# Designing a minibinder against a PaaI family thioesterase

A tryptophan, with its broad aromatic ring, is the most distinctive residue of the site considered here, which also offers aliphatic side chains and charges of both signs. The target is a PaaI family thioesterase from Thermoprotei, possibly a single domain of the protein, and the binder has 91 residues. All structures and binding effects are model predictions, so experiments might show something different.

Target sequence: MGMYTEIKPMVEKLVREGKNLEEALHLALIHYNPIYSILKLKIRELGEGKAVAEFPFLKEFVNPNGTLHGGIIAAVIDQVGAVASWTAHRGDDQVTLELKVNYLRPFTEDEAPFKAVGEVIKAGRNTVVTEIRLYGKSEKILAMGLGTWFK

Starting binder sequence: SNYSPADAKKISSLLSSIETIAEKYVGSSETSISKKDATELKKLLKSLAKKDKDNEVIAKELEKMAEARIKNPEKSKTNFVFQILFFFFPN

Predicted complex (target, then binder):
């Protein structure tokens, strides 16, 4: 069963229980995809081709030098890009076709919490191209991503 | 849900009108819905809530969001149009 089909009834249930629409949508997305819990990724803004999320320093996923592992950074970029892209089509199916990551600065504990911003560049009939930027609390860009999602 | 043919036609007409307005704002990461369109959406959502019991709670919440846009017409919102399309107009 797909993303829209699973998320919509959960959002409706949460709204009937007293959550506002934004709260309900964010809770439903977290429930639908366990990676949010694993990455401790909290959605702050979502819709109309944009997603903003925050995540803490993930001590269990550091390199030997004490900075966040590049693979985990890529997982955050992929997930934030995916959900931003999804807002452009609202379908059940979506897969990552291509993801490029540029690691610009280390993700240190001093820079946490981190902010991830995904913005749709182009929504075509079958593909969505989305840019992702990650910031530390200093507001310097720590990493950038560009991805293509197939719908 | 079981609606009379007249009620089903009215619900369909309301949803079509809502879709026409919402589609004007699809595909932008920064879009400010006009006060005129937010006012019309509020009216349509209020009518939908009265006619469509299956969508009553959602339509009332969306009506509240339309009212917030009327009060702040210059504010860019990334969620209101998406929420309308999400609930009523699946891909």
């Amino acid at each position: 069963m797909g993303m829209y089909t699973e998320i919509k009834p959960m959002v409706e249930k949460l709204v009937r229980e007293g959550k506002n629409l934004e709260e309900a949508l964010h809770l439903a997305l977290i429930h639908y995809n366990p990676i949010y819990s694993i990455l401790k990724l909290k959605i702050r803004e979502l819709g109309e081709g944009k997603a903003v999320a925050e995540f803490p320093f993930l001590k269990e996923f550091v390199n030997p030098n004490g900075t966040l592992h590049g693979g985990i950074i890529a997982a955050v970029i992929d997930q934030v890009g995916a959900v931003a892209s999804w807002t452009a089509h609202r379908g059940d199916d979506q897969v990552t076709l291509e993801l490029k990551v540029n690691y610009l600065r280390p993700f240190t504990e001093d820079e946490a919490p981190f902010k991830a911003v995904g913005e749709v560049i182009k929504a075509g009939r079958n593909t969505v191209v989305t840019e992702i930027r990650l910031y530390g609390k200093s507001e310097k860009i720590l990493a950038m991503g560009l991805g293509t999602w197939f719908k | 849900s079981n609606y009379s043919p007249a009620d089903a036609k009215k619900i369909s007409s309301l949803l079509s009108s809502i879709e026409t307005i919402a589609e004007k704002y699809v595909g932008s990461s920064e879009t400010s819905i006009s006060k005129k369109d937010a006012t019309e959406l509020k009216k349509l959502l209020k009518s939908l809530a009265k006619k469509d019991k299956d969508n009553e709670v959602i339509a009332k919440e969306l009506e509240k969001m339309a009212e917030a846009r009327i009060k702040n017409p210059e504010k860019s919102k990334t969620n209101f149009v998406f929420q309308i399309l999400f609930f009523f107009f699946p891909n």

At the start, the binder's third helix lies against target E12, V15, R16 and L21, while its fourth helix and tail reach across to target Y4, W86 and R90. Each candidate carries changes to the parent sequence, meaning the best binder so far, and is compared with it.

Candidate 1. Here is the prediction for N79Q: binding is up. On the binder's fourth helix, N79 only grazes target E22, L46 and E48. Glutamine, one methylene longer, settles against E22, and binder T78 gains contact with target E45 and G47. The extra reach probably helps seat this part of the helix. N79Q enters the parent sequence.

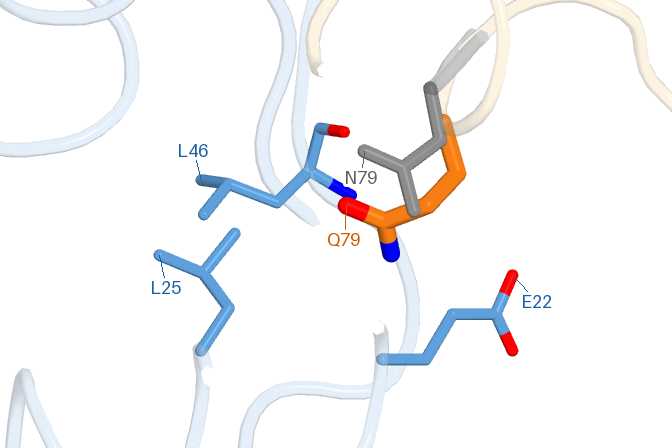
N79Q beside target E22, L25 and L46, with the old side chain in gray, the new one in orange and target residues in blue. Throughout, dashed lines are the polar contacts of just the one model drawn; only those that persist from model to model count as bonds in the text.

Candidate 2. The predicted outcome of Q83L+F87M for engagement of the target is an improvement. Both positions lie on the fourth helix. Binder Q83 rests on target L21 alone, whereas leucine also reaches E22 and L25, a plausible match of nonpolar surfaces. Binder M87 keeps the phenylalanine's contacts with target K8, V11 and E12, gives up L21 and makes a backbone hydrogen bond to K8. Binder Q79 gains hydrogen bonds to target E22 and the L46 backbone, although bonds to target E45 and Y4 disappear. Neither change can be credited alone, and both are carried forward.

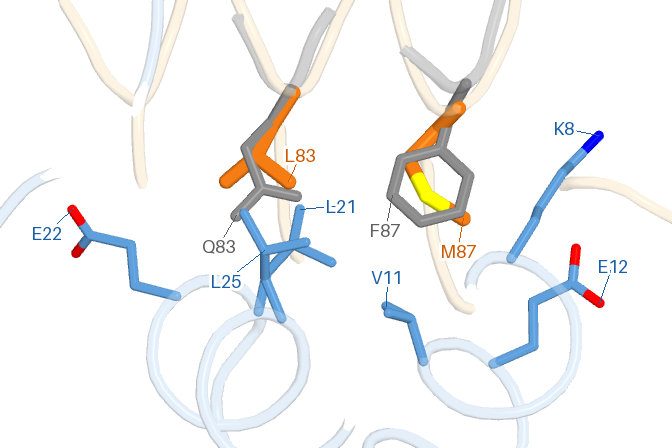
Q83L+F87M with target K8, V11, E12, L21, E22 and L25.

Candidate 3. Swapping in F86L is expected to leave a much weaker binder of the target. Near the end of the fourth helix, binder F86 lies among target Y4, I7, K8, W86 and R90. With leucine, no reliable bound arrangement emerges, so there are no new contacts to explain the loss. The ring appears to matter in this particular sequence, and the parent keeps it.

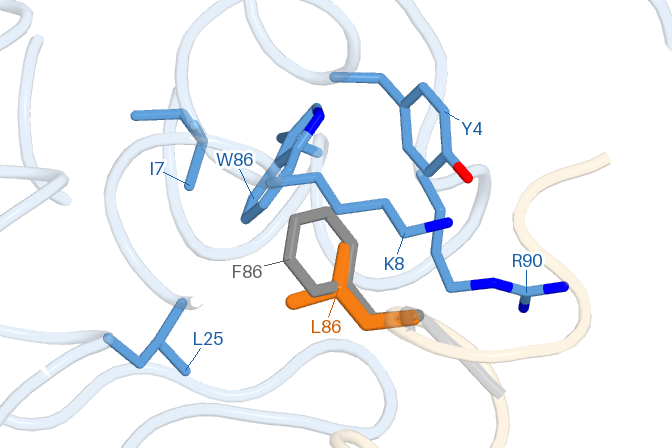
F86L laid onto the parent's pose, with target Y4, I7, K8, W86 and R90.

Candidate 4. Predicted binding to the target, given T78K+L83Y+F86Y, drops sharply. Binder position 78 trades target G47 for E48. Binder Y83 keeps the leucine's partners and adds a hydrogen bond to target E22, while binder Y86 loses target K8 and R90. Binder M65 no longer rests on target E22, Q79 loses its hydrogen bond to that residue, and K77 loses its salt bridge to target E48. The bulkier, more polar tyrosines may disturb the fit, but the three effects cannot be separated. None is kept.

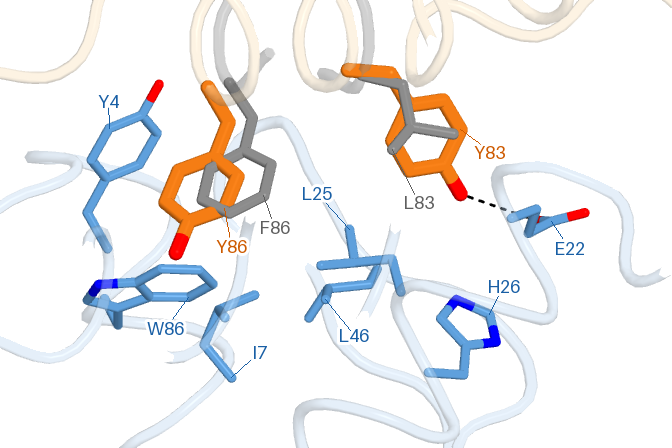
L83Y+F86Y with target Y4, I7, E22, L25 and W86.

Candidate 5. The computed call for L85S is that binding is essentially flat. On the fourth helix, leucine and the much smaller serine both touch target R90, which suggests that this contact does not require a large nonpolar group. The parent sequence stands.

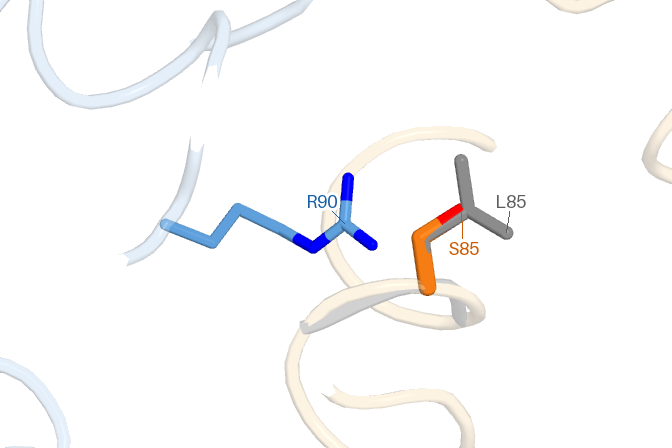
L85S next to target R90.

Candidate 6. For L85K+F88L, the modelled outcome is little change in engagement. Binder K85 still lies against target R90, though it brings two positive charges close together. Position 88, on the same helix, has no lasting target contact with either side chain. Binder T78 and N91 gain hydrogen bonds, while K77 loses its salt bridge and F89 its backbone hydrogen bond, so gains and losses may cancel. Neither change is adopted.

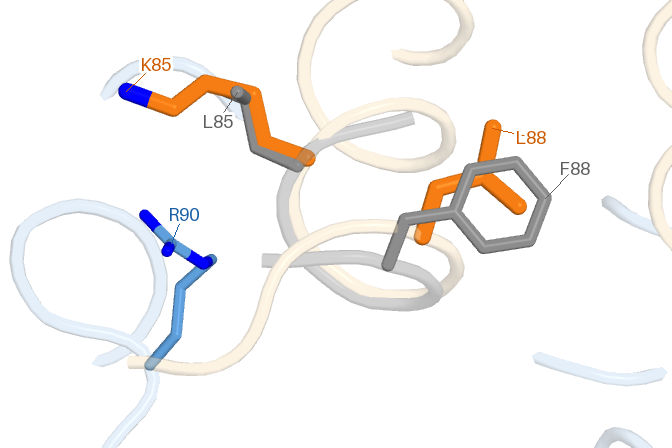
L85K+F88L with target R90.

Candidate 7. Introducing F82K is predicted to weaken the binder greatly. From the fourth helix, binder F82 nestles among target L25, G47, W86, T87 and R90, and the lysine variant cannot be placed with confidence. Lysine would replace a flat nonpolar ring with a partly buried charge near an arginine, a likely penalty. F82 stays.

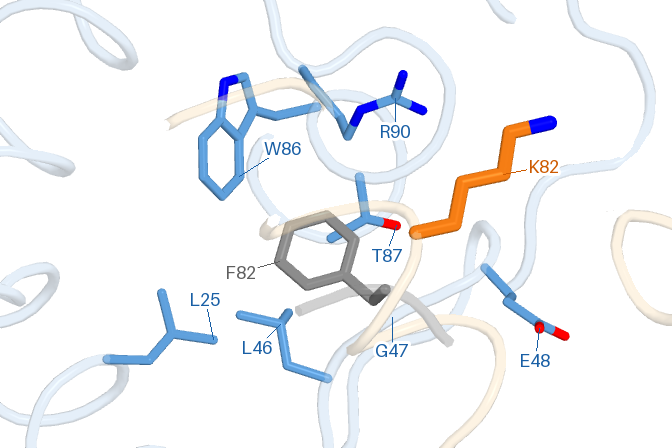
F82K laid onto the parent's pose, with target L25, G47, W86, T87 and R90.

Candidate 8. With L83P, computed binding drops steeply. Leucine's contacts with target L21, E22 and L25 shrink to a glancing touch on L21, and the binder shifts. Binder E23 finds a salt bridge to target R90, but binder E61, M65 and K77 lose interactions. Proline lacks the amide hydrogen used in helical bonding, so it may distort the helix as well as remove packing. The change is discarded.

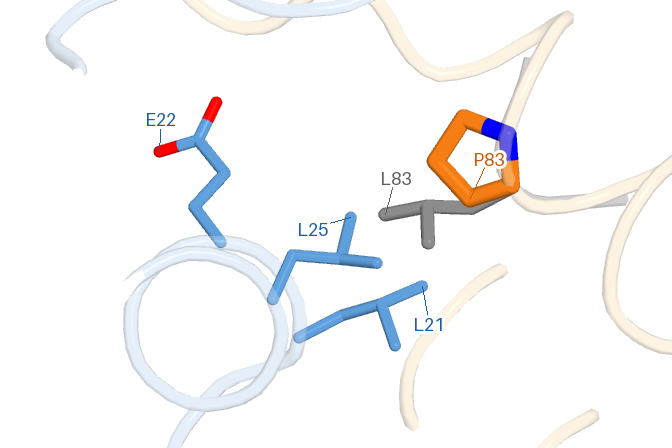
L83P against target L21, E22 and L25.

Candidate 9. Here is the prediction for Y25N+E61M+F82K: binding is far down. In the parent, Y25 on the first helix brushes target E48, while E61 on the third touches target V15 and L21 and hydrogen bonds to the L21 backbone. The candidate yields no dependable complex. F82K alone causes a similar loss, so little can be learned about its companions. The parent sequence is unchanged.

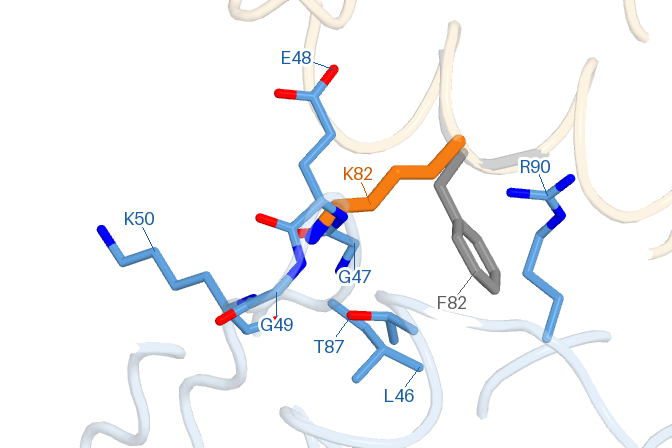
F82K from this candidate, overlaid on the parent's pose near target L46, G47, E48, T87 and R90.

Candidate 10. The expected outcome of F86E is a large loss of engagement, with no trustworthy bound position. The parent's phenylalanine contacts target Y4, I7 and W86 as well as K8 and R90. Despite those positive neighbors, the surroundings are probably too nonpolar to repay the cost of stripping water from a carboxylate. The change is dropped.

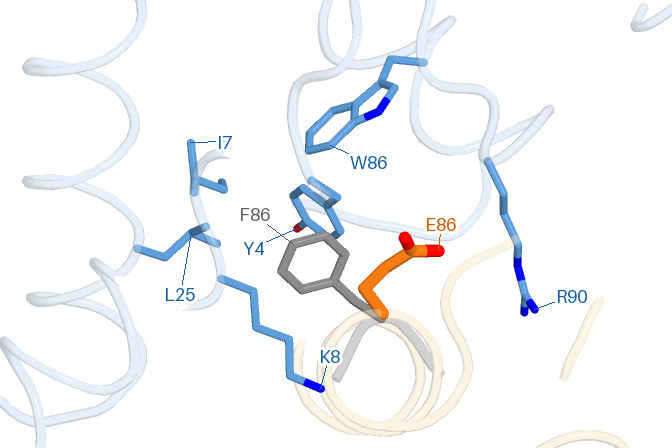
F86E among target Y4, I7, K8, W86 and R90.

Candidate 11. Swapping in F82L leaves a far weaker binder in the model. Of the phenylalanine's partners, leucine retains only target R90, losing L25, G47, W86 and T87. Binder E61, M65 and Q79 also lose interactions around target L21 and E22. Hydrophobicity alone seems insufficient here, with the ring's size and shape probably contributing. The parent keeps F82.

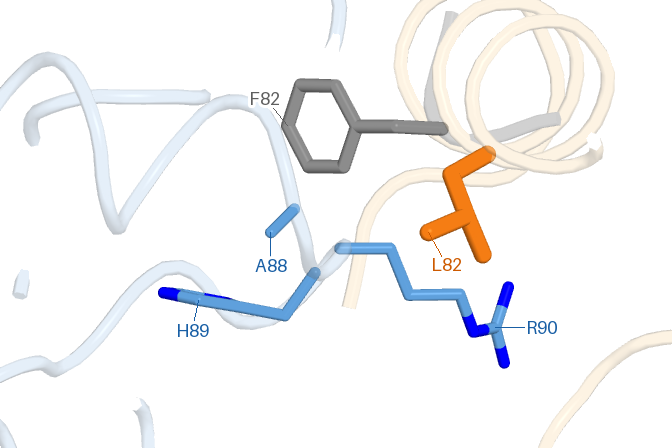
F82L near target A88, H89 and R90, with the parent laid onto the new pose.

Candidate 12. Predicted binding, given L83S, falls a long way. Serine makes no persistent contact where leucine meets target L21, E22 and L25, and binder Q79 loses its hydrogen bonds to target E22 and L46. Those bonds first appear alongside L83, suggesting that its packing helps position the neighboring helical turn. Leucine is retained.

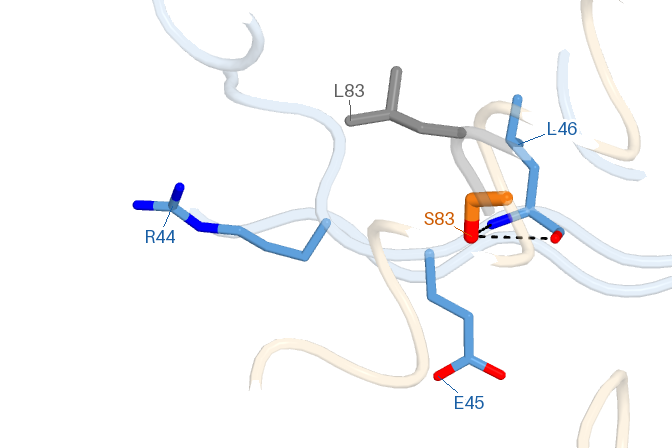
L83S near target R44, E45 and L46, with the parent laid onto the new pose.

Candidate 13. The computed call for F82M+N91D is that binding is sharply down. No convincing complex is found to compare with the parent, where binder F82 lies against target W86 and the terminal N91 hydrogen bonds to the backbone of target H89. The other replacements of F82 make the missing ring the likelier cause, although the aspartate's charge could contribute. Both changes are set aside.

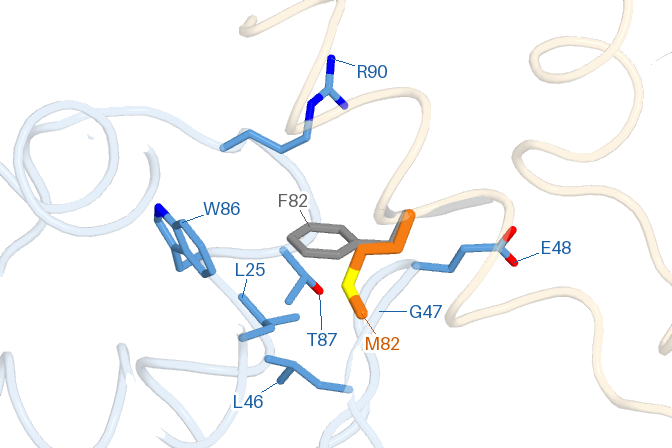
F82M laid onto the parent's pose, with target L25, G47, W86, T87 and R90.

Candidate 14. The predicted outcome of A22V+L85K+F86L is improved engagement. Binder position 22, on the first helix, has no stable target contact before or after. Binder K85 remains against the like-charged target R90 but forms a salt bridge with target E48, as binder K77 loses its own. Binder L86 keeps target Y4, W86 and R90 while releasing I7 and K8. Since F86L alone is strongly unfavorable and L85K+F88L is neutral, the effects appear to depend on one another or on A22V, in a way the contacts do not fully explain. All three join the parent sequence.

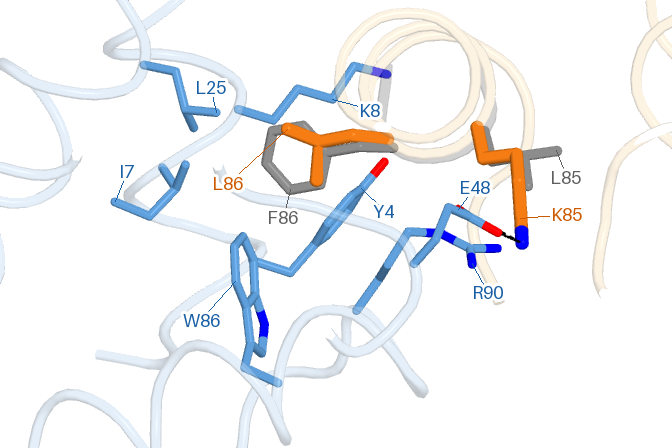
L85K+F86L with target Y4, I7, K8, E48, W86 and R90.

Candidate 15. Introducing D54H+L86F+N91Q is expected to leave a weaker binder. Position 54, on the third helix, only skims target R16 in either form. The restored binder F86 regains target I7 and K8 but loses Y4, and binder Q91 keeps the hydrogen bond to target H89 while adding packing there. The salt bridge from binder K85 to target E48 disappears, which may contribute, though no single change can be blamed. The parent sequence stands.

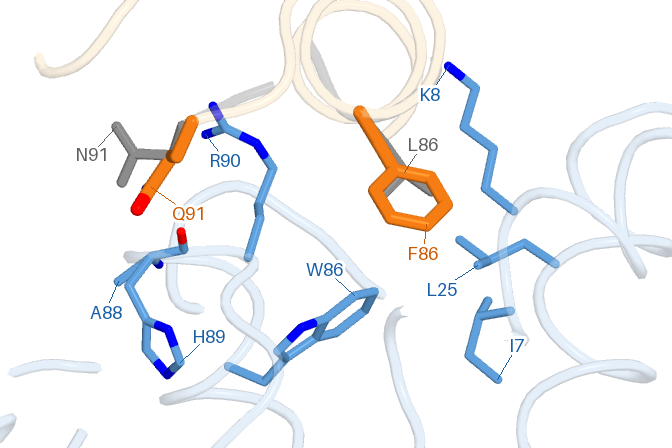
L86F+N91Q with target I7, K8, W86, H89 and R90.

Candidate 16. Modelled binding, given Q79P+F82L+M87L, drops severely, and no reliable placement remains. Proline cannot supply the glutamine's hydrogen bonds to target E22 and L46, and may bend the helix. F82L is already damaging alone. Whether leucine could replace binder M87 against target K8, V11 and E12 is unresolved, and none of the changes is kept.

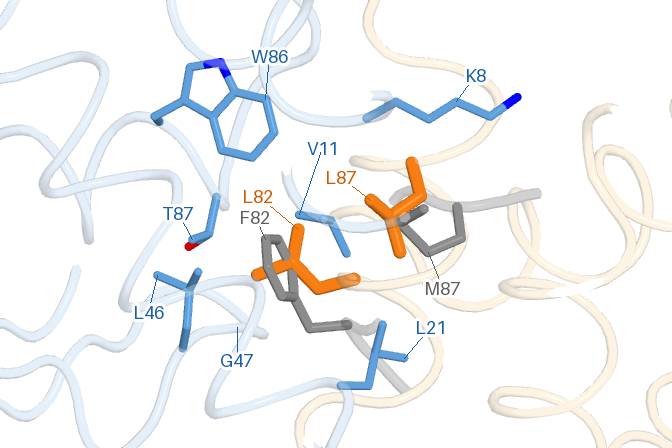
F82L+M87L with target K8, V11, L21, G47, W86 and T87.

The best design is candidate 14, which differs from the start by A22V+N79Q+Q83L+L85K+F86L+F87M. It is predicted to bind far better than the starting binder, and its interface is modelled with confidence.

Final binder sequence: SNYSPADAKKISSLLSSIETIVEKYVGSSETSISKKDATELKKLLKSLAKKDKDNEVIAKELEKMAEARIKNPEKSKTQFVFLIKLMFFPN

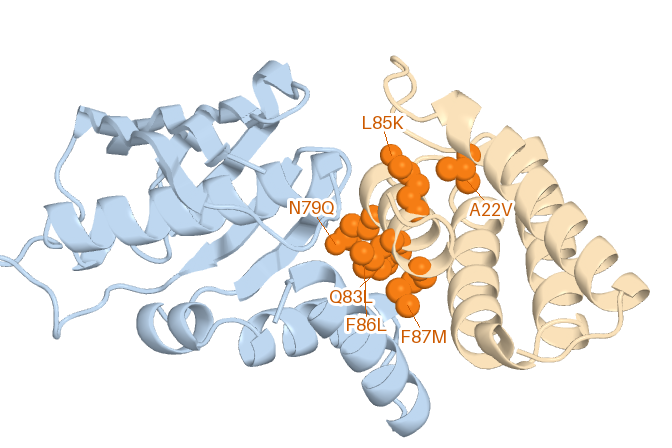
The final complex, with the target in pale blue, the binder in pale orange and side chains that differ from the start as orange spheres.

For this target, the predictions favor a helix presenting phenylalanine at binder position 82, against target L25, G47, W86, T87 and R90, and leucine at 83, against target L21, E22 and L25. Glutamine at binder position 79 adds hydrogen bonds to target E22 and the L46 backbone. Binder M87, favored in company with L83, covers target K8, V11 and E12, while binder V57, I58, E61, L62 and M65 extend the interface around target V15 and L21. Binder position 86 appears to need a nonpolar side chain whose best size depends on the surrounding sequence. Position 85 is more tolerant, and a lysine there can reach target E48. The predictions argue against lysine or an aliphatic substitute at 82, serine or proline at 83, and glutamate at 86.